Biochemist: The target is a bacterial zinc-specific metallo-regulatory protein: MERSTRQRQAIRDTLREADRPLSPGEILEHARQQVPGLGIATVYRTINALVEEGSVVVVDLPGEAARYEMAGKQHHHHFHCTSCGKVFELMACPGDLSWLAPPGFRAERHEIVLYGSCPDCPGA

The starting minibinder is: MKKFPINAVLIKLTFKNGDQKFEATALIPYDEDVDDDAIYLIIEGDDGDVSFTDRRPDRDFWRTMREMADEAVKREKRKKR

This is the structural model for those sequences.
């Protein structure tokens, strides 16, 4: 009971503090600062449970391994660095993108994923 | 300092016309050497209809995408410090 609660809290804290979607490996690395014995299998089980209860959401990137972030965040988008694999939150919004809508339609909701290389990567 | 390169943008949209709602996905590769970037949106209807639009991103759109990505990286760096 207390052990699983500490593990779950460490994973939640990691995701809350990251301010971007994380891979299971990234979650493990950071959560081990609070729970040094934390294993990757526990991370997967805990993430799956948090997704089922709706407190964590999956960031599904076509052709890429999933990333995870806290649920309930304001409207945001994602930037995927194809060089290092990190996914960043895009809090800015380019507007409603209505110019993409067919005649007679209005864009209501949109989701954007940018692909490129971040400045921290070699060769940037 | 130049902004970091963006290779593509994936856009998911929900369109509305009255009570009708449709979803579309567009993957738009960046090509700075092409004056005209045509975007083709596939809109699924009740029986799988496909619709296209010959709309293009302008230079301001791509500049905005680059700025958004740069800001996201800067924001993440601030948290690391």
């Amino acid at each position: 009971m207390e052990r699983s609660t500490r593990q779950r809290q460490a994973i939640r804290d990691t995701l809350r503090e990251a301010d971007r979607p994380l891979s299971p490996g990234e979650i493990l690395e950071h959560a081990r600062q609070q729970v040094p014995g934390l294993g990757i299998a526990t991370v997967y089980r805990t993430i799956n449970a948090l997704v089922e209860e709706g407190s964590v959401v999956v960031v599904d990137l076509p052709g890429e391994a999933a990333r995870y972030e806290m649920a309930g965040k304001q409207h945001h988008h994602h930037f995927h660095c194809t060089s290092c694999g990190k996914v960043f939150e895009l809090m800015a919004c380019p507007g409603d993108l209505s110019w993409l809508a067919p005649p007679g339609f209005r864009a209501e909701r949109h989701e954007i994923v940018l692909y490129g290389s971040c400045p921290d990567c070699p060769g940037a | 300092m130049k902004k970091f390169p963006i290779n593509a943008v994936l856009i998911k949209l929900t369109f509305k016309n009255g009570d009708q709602k449709f979803e579309a996905t567009a993957l738009i590769p960046y090509d700075e050497d092409v004056d005209d970037d045509a975007i083709y949106l596939i809109i699924e209807g009740d029986d799988g209809d496909v619709s296209f639009t010959d709309r293009r991103p302008d230079r301001d759109f791509w500049r905005t995408m680059r700025e958004m990505a740069d800001e996201a990286v800067k924001r993440e760096k601030r948290k690391k410090r």

Structural biologist: All structures and binding effects here are computed predictions, not laboratory measurements.

Biochemist: Suppose the binder receives Val9→Leu + Ala69→Ile. What happens to binding?

Structural biologist: It is predicted to weaken. Both larger side chains touch target Leu114, but binder Ala72 loses target Leu90, so the extra bulk may displace the binder's helix. Only improvements carry forward, so the starting design stays.

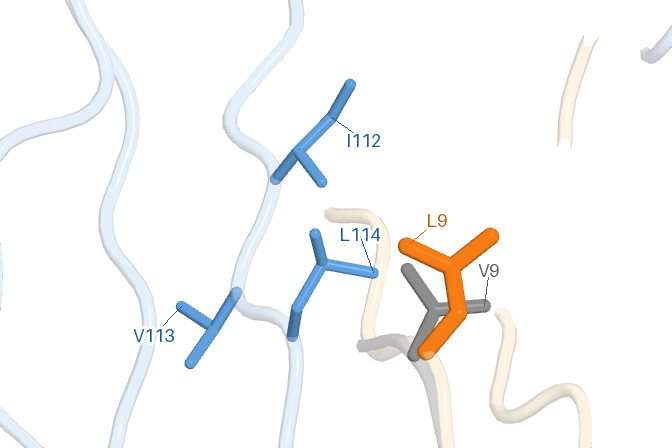
Val9→Leu near target Leu114, with the old side chain gray, the new one orange and target residues blue. Only one of the repeated predictions is pictured each time, with dashes for its possible hydrogen bonds; a bond that most other predictions lack is treated as absent in the text.

Biochemist: True or false: Ile11→His + Leu13→Thr outperforms the best design so far.

Structural biologist: False, predicted binding is far worse, and the binder cannot be placed reliably. Both original strand residues rest against target Leu97 and Leu100, hydrophobic partners that probably suit polar replacements poorly.

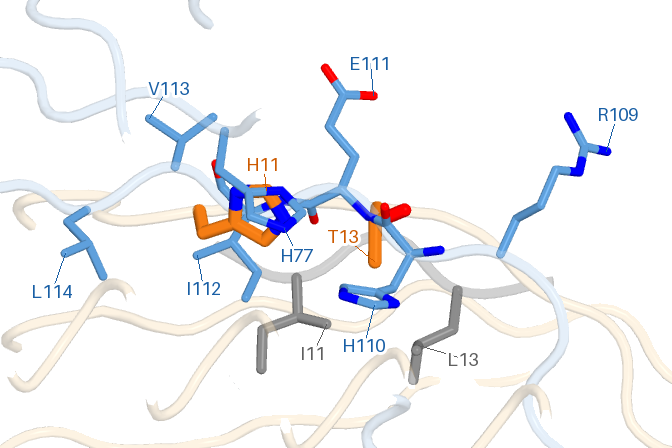
Ile11→His + Leu13→Thr, overlaid on the earlier pose, near target His110 and Ile112.

Biochemist: Does Ile6→Lys + Asn7→Ala + Arg55→Glu improve, impair or maintain binding?

Structural biologist: It likely impairs it severely, leaving no trustworthy pose. Ile6 originally touches target Phe79, while Asn7 and Arg55 hydrogen-bond to the backbone of target Tyr115 and Trp99, respectively. No single substitution can be blamed.

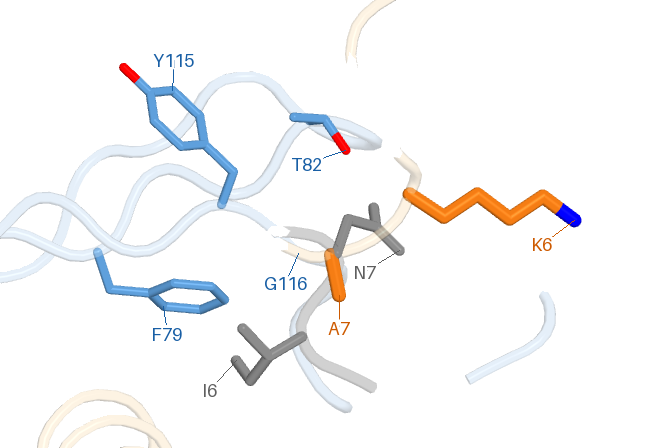
Ile6→Lys + Asn7→Ala, overlaid on the earlier pose, near target Phe79 and Tyr115.

Biochemist: Does Leu10→Asp + Leu41→Asn + Lys80→Ile make the binder less effective?

Structural biologist: Yes, by prediction. Asp10 keeps its backbone bond but loses leucine's nonpolar contact with target Pro62 and Val113, and Asn41 leaves target Leu100. That probably outweighs removing Lys80's repulsion with target Lys86.

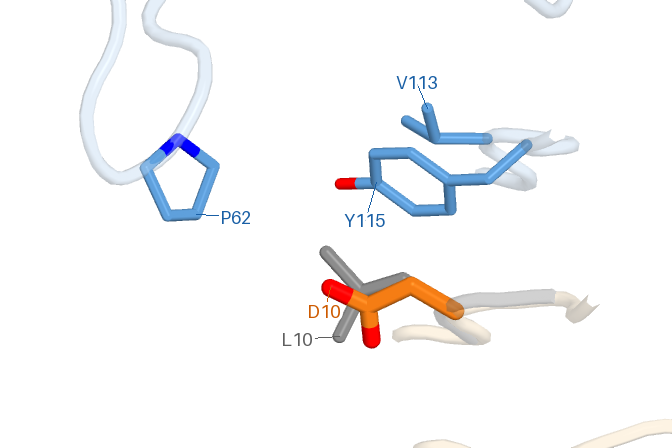
Leu10→Asp beside target Pro62, Val113 and Tyr115.

Biochemist: What would Met68→Gln + Val73→Ala do?

Structural biologist: Binding would probably weaken. On the helix, Gln68 hydrogen-bonds to target Ala92 but gives up Leu90 and Pro94, while Ala73 loses target Phe79 and Phe88. The new bond seems poor compensation for that hydrophobic coverage.

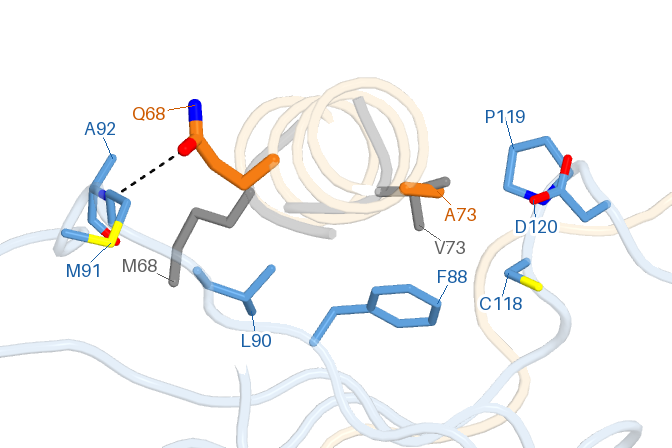
Met68→Gln + Val73→Ala near target Phe88, Leu90 and Ala92.

Biochemist: True or false: Lys16→Tyr + Ala69→Thr + Glu76→Asp comes out ahead.

Structural biologist: False, the prediction is roughly a tie. Tyr16 and Thr69 preserve their predecessors' contacts, and Asp76 trades a salt bridge with target Arg20 for one with Lys86.

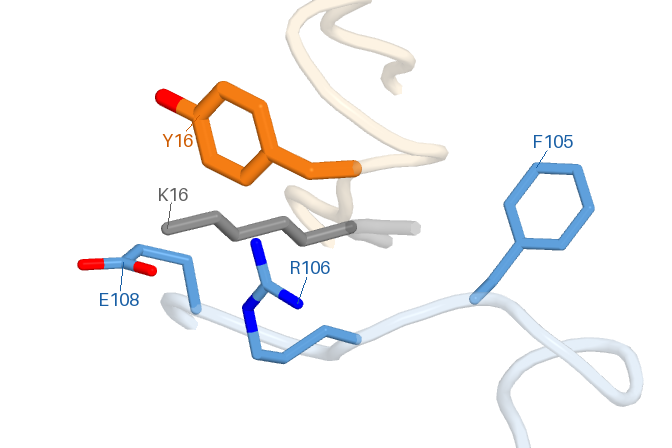
Lys16→Tyr beside target Arg106 and Glu108.

Biochemist: How do you estimate Ala8→Ser + Phe15→Leu + Lys16→Ala affects binding?

Structural biologist: It likely improves it, making this the best design so far. Ser8 and Ala16 retain the backbone bonds pairing the binder's first strand with the target. Leu15 keeps target Ala101, Phe105 and Ala107 but releases Leu100 and Pro102, the latter now touched by binder Ser51. These contacts don't readily explain the gain.

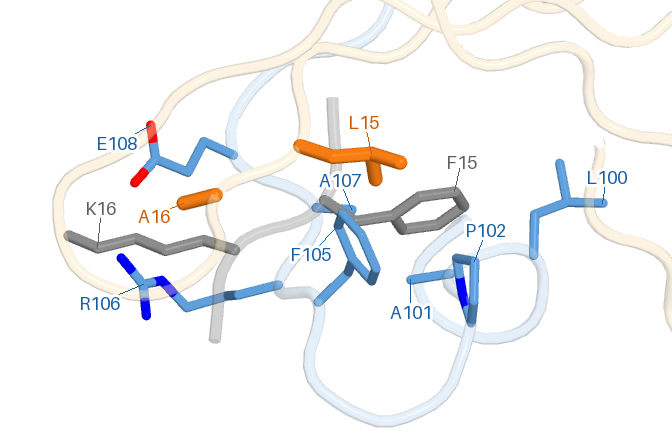
Phe15→Leu + Lys16→Ala near target Phe105, Ala107 and Glu108.

Biochemist: Is the binder less effective with Ser8→Asp + Leu10→Gln + Leu15→Glu?

Structural biologist: Yes, far less, the predictions say. Asp8 and Gln10 reach target Tyr115, but Gln10 loses Pro62, and Glu15 only grazes the patch around target Phe105. A charge probably suits that nonpolar surface badly.

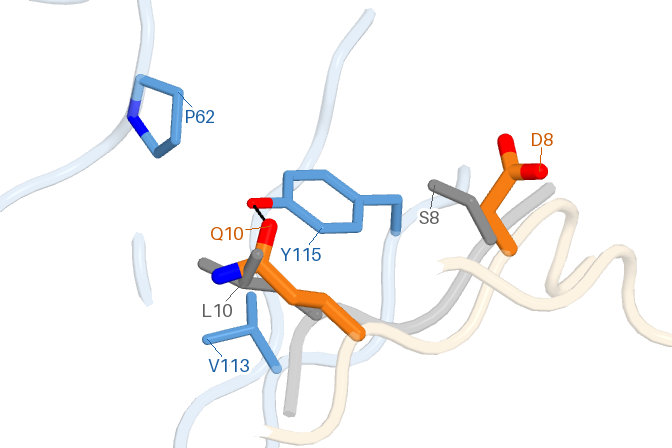
Ser8→Asp + Leu10→Gln near target Pro62, Val113 and Tyr115.

Biochemist: Suppose we introduce Leu15→Ile + Met68→Tyr + Lys77→Glu.

Structural biologist: Expect weaker binding. Ile15 loses target Ala101, while Tyr68 keeps methionine's partners. Glu77 turns a salt bridge with target Asp120 into a like-charge encounter, a plausible cost even though binder Lys80 takes over the bridge.

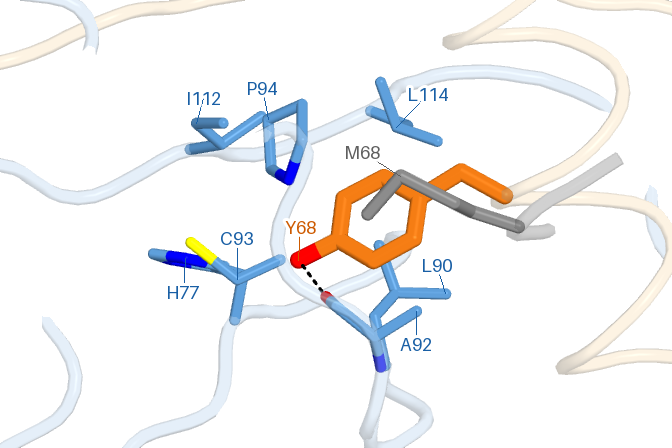
Met68→Tyr near target Leu90, Ala92 and Pro94.

Biochemist: True or false: Arg75→Lys + Glu76→Asp beats the best design so far.

Structural biologist: False, they are predicted to be about level. Lys75 loses target Met91, but Asp76 preserves both the salt bridge to target Arg20 and the contact with Phe88.

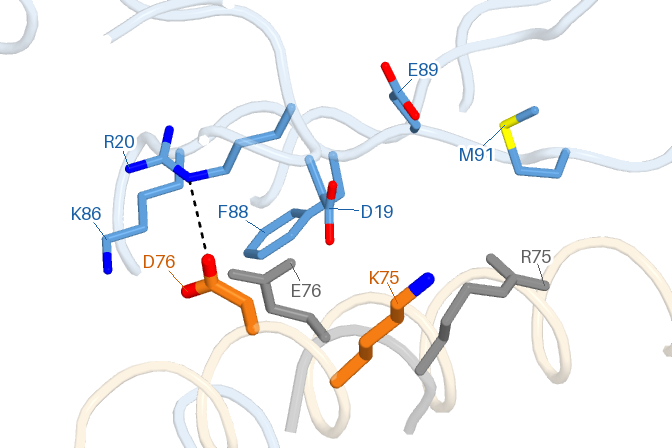
Arg75→Lys + Glu76→Asp near target Arg20, Phe88 and Met91.

Biochemist: Will Leu10→Val + Leu15→Phe + Leu41→Lys help, hurt or change nothing?

Structural biologist: It likely hurts. Phe15 recovers its earlier contacts, but the shorter Val10 loses target Pro62, and Lys41 no longer holds target Pro102. As in round four, giving up both leucines may strip away useful nonpolar contact.

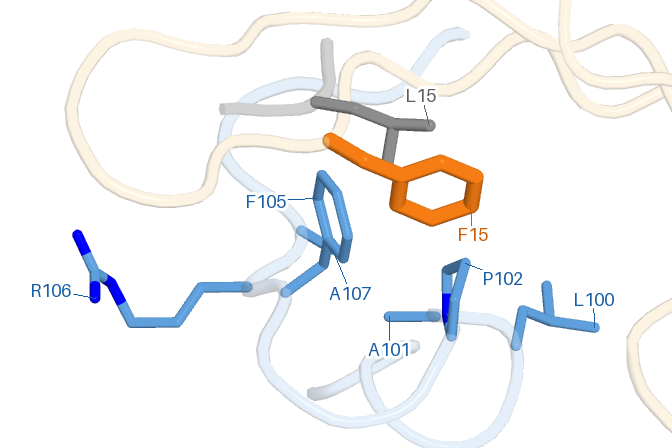
Leu15→Phe near target Leu100, Pro102 and Phe105.

Biochemist: Does Pro5→Lys + Lys12→Arg render the binder less effective?

Structural biologist: No, it is predicted to be more effective, and both carry forward. Lys5 keeps the backbone bond to target Ser117. Arg12 adds a salt bridge with target Glu111 and a hydrogen bond to Asp60's backbone. Its broad guanidinium group plausibly suits this acidic spot, though Lys5 may contribute too.

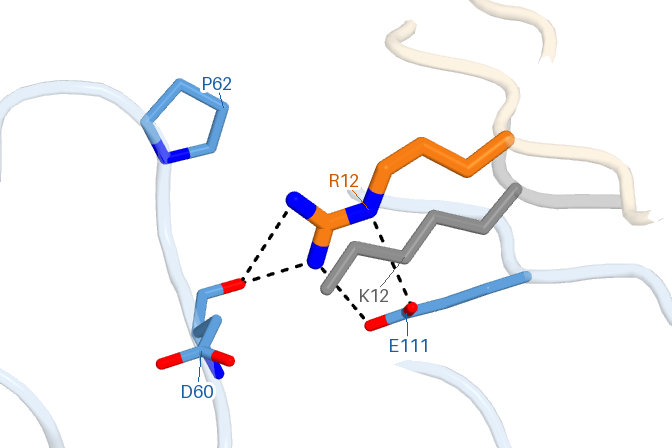
Lys12→Arg beside target Asp60, Pro62 and Glu111.

Biochemist: What happens with Asn7→Ala + Ile39→Ala?

Structural biologist: Binding probably weakens. Ala7 keeps its backbone bond but loses target Gly116. Ala39 appears too short to reach target Trp99 and Leu100, which isoleucine covers.

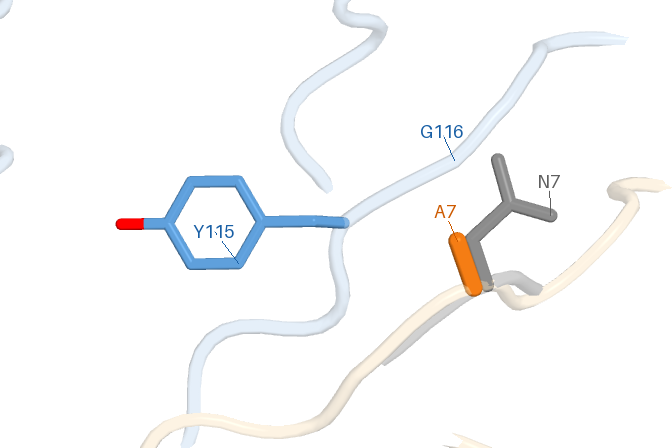
Asn7→Ala beside target Tyr115 and Gly116.

Biochemist: True or false: Ile6→Gln + Phe22→Tyr does better.

Structural biologist: False, predicted binding is about the same. Gln6 merely brushes target Leu114, suggesting isoleucine's contact there is dispensable, and Tyr22 still lies against target Phe105.

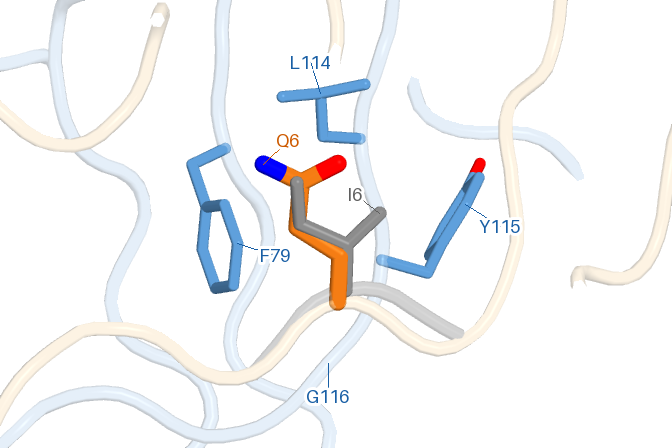
Ile6→Gln near target Phe79 and Leu114.

Biochemist: What is your estimate for Ile11→Tyr + Asn17→Ile?

Structural biologist: It likely impairs binding. Tyr11 adds target Leu97 to its Leu100 contact, and Ile17 adds target Gly104 to Phe105. The contacts leave the loss unexplained: touching more residues need not mean fitting better.

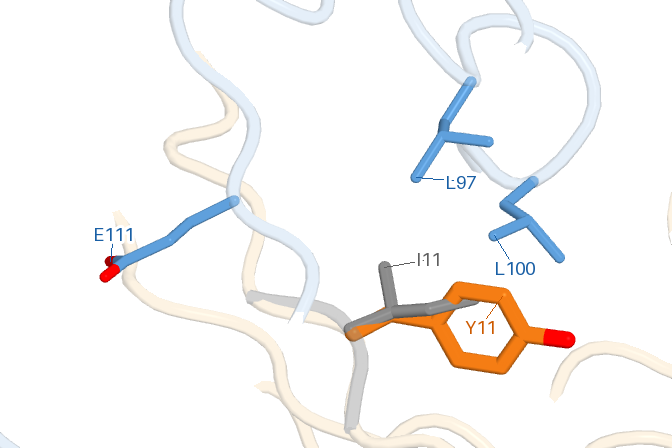
Ile11→Tyr beside target Leu97 and Leu100.

Biochemist: Does Arg55→Lys + Phe61→Ile + Lys79→Met reduce effectiveness?

Structural biologist: No, it is modelled as about equally effective. Lys55 and Ile61 still touch target Trp99, and Met79 still touches target Asp19. The lost hydrogen bonds to those residues' backbones seem to matter little.

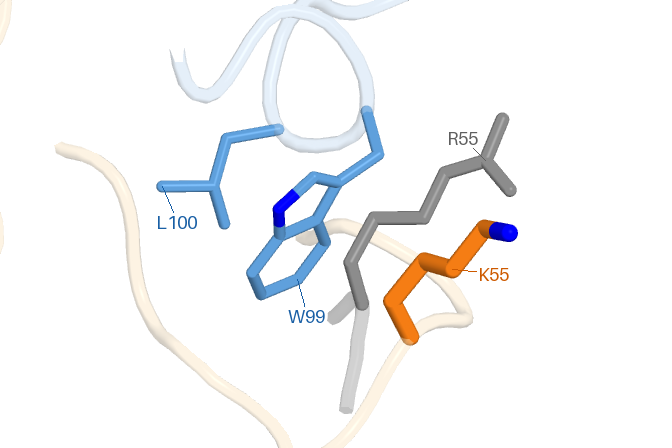
Arg55→Lys beside target Trp99 and Leu100.

Biochemist: Suppose the substitutions are Leu15→Tyr + Asn17→Met + Met65→Gln.

Structural biologist: Predicted binding falls sharply. Tyr15 loses target Ala101 and Ala107, Met17 adds Gly104, and Gln65 exchanges target Pro94 and Ile112 for Leu114. Polar groups at 15 and 65 may be poorly accommodated on these hydrophobic surfaces.

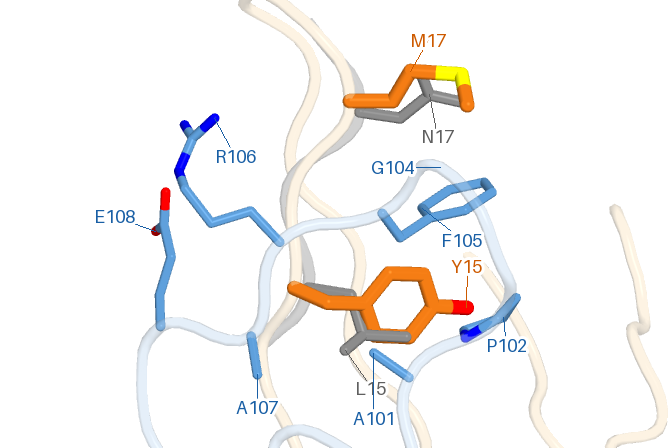
Leu15→Tyr + Asn17→Met near target Ala101, Phe105 and Ala107.

Biochemist: True or false: Ile6→Tyr + Arg75→Lys outperforms the best design so far.

Structural biologist: False, it is expected to underperform. Tyr6 still meets target Leu114. Lys75 keeps the salt bridge with target Glu89 but loses Met91 and a hydrogen bond to Asp19. Since Lys75 appears in round ten's tie, it may not be responsible alone.

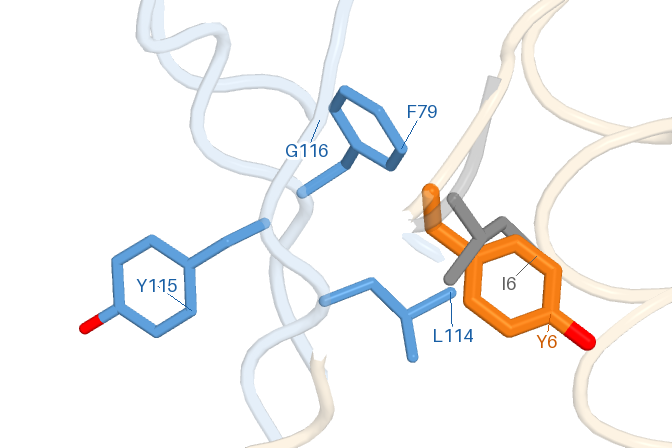
Ile6→Tyr near target Phe79 and Leu114.

Biochemist: Does Pro57→Lys + Glu76→Leu improve, impair or maintain binding?

Structural biologist: It likely improves it, and both are kept. Loop position 57 hardly reaches target Trp99 either way. Glu76 touches target Phe88 but by now has no salt bridge, so leucine is plausibly a better partner for that ring. Binder Leu41 also gains target Pro102, and neither substitution is isolated.

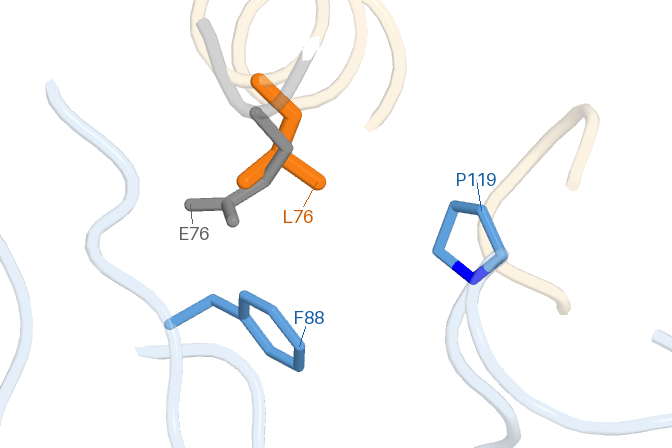
Glu76→Leu beside target Phe88 and Pro119.

Biochemist: Which design is best overall?

Structural biologist: That one, predicted to bind far better than the start, with a confidently modelled interface. It carries Pro5→Lys + Ala8→Ser + Lys12→Arg + Phe15→Leu + Lys16→Ala + Pro57→Lys + Glu76→Leu.

Its sequence is: MKKFKINSVLIRLTLANGDQKFEATALIPYDEDVDDDAIYLIIEGDDGDVSFTDRRKDRDFWRTMREMADEAVKRLKRKKR

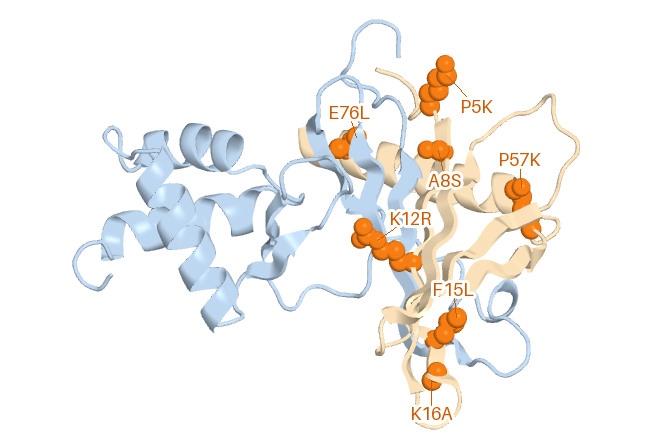
The final complex, target pale blue and binder pale orange, with side chains that differ from the start as orange spheres.

Biochemist: What does this target want from a binder?

Structural biologist: The predictions favor a strand whose backbone pairs with the target between Arg106 and Ser117. Along it, they favor aliphatic side chains: Leu10 against target Pro62 and Val113, Ile11 and Leu13 against target Leu97 and Leu100, and Leu15 against target Phe105. Arg12 suits the acidic target pair Asp60 and Glu111.

Beside that strand, binder Ile39 and Leu41 cover the target's Trp99 to Pro102 stretch. The helix supplies further hydrophobic contact, with Met65 against target Ile112, Met68 against Leu90 and Pro94, and Leu76 against Phe88.

The predictions argue against making these nonpolar positions polar or charged, shrinking 10 or 39, putting aromatic rings at 11 or 15, or placing an acid near target Asp120. Because the substitutions come in groups, each individual preference remains an inference.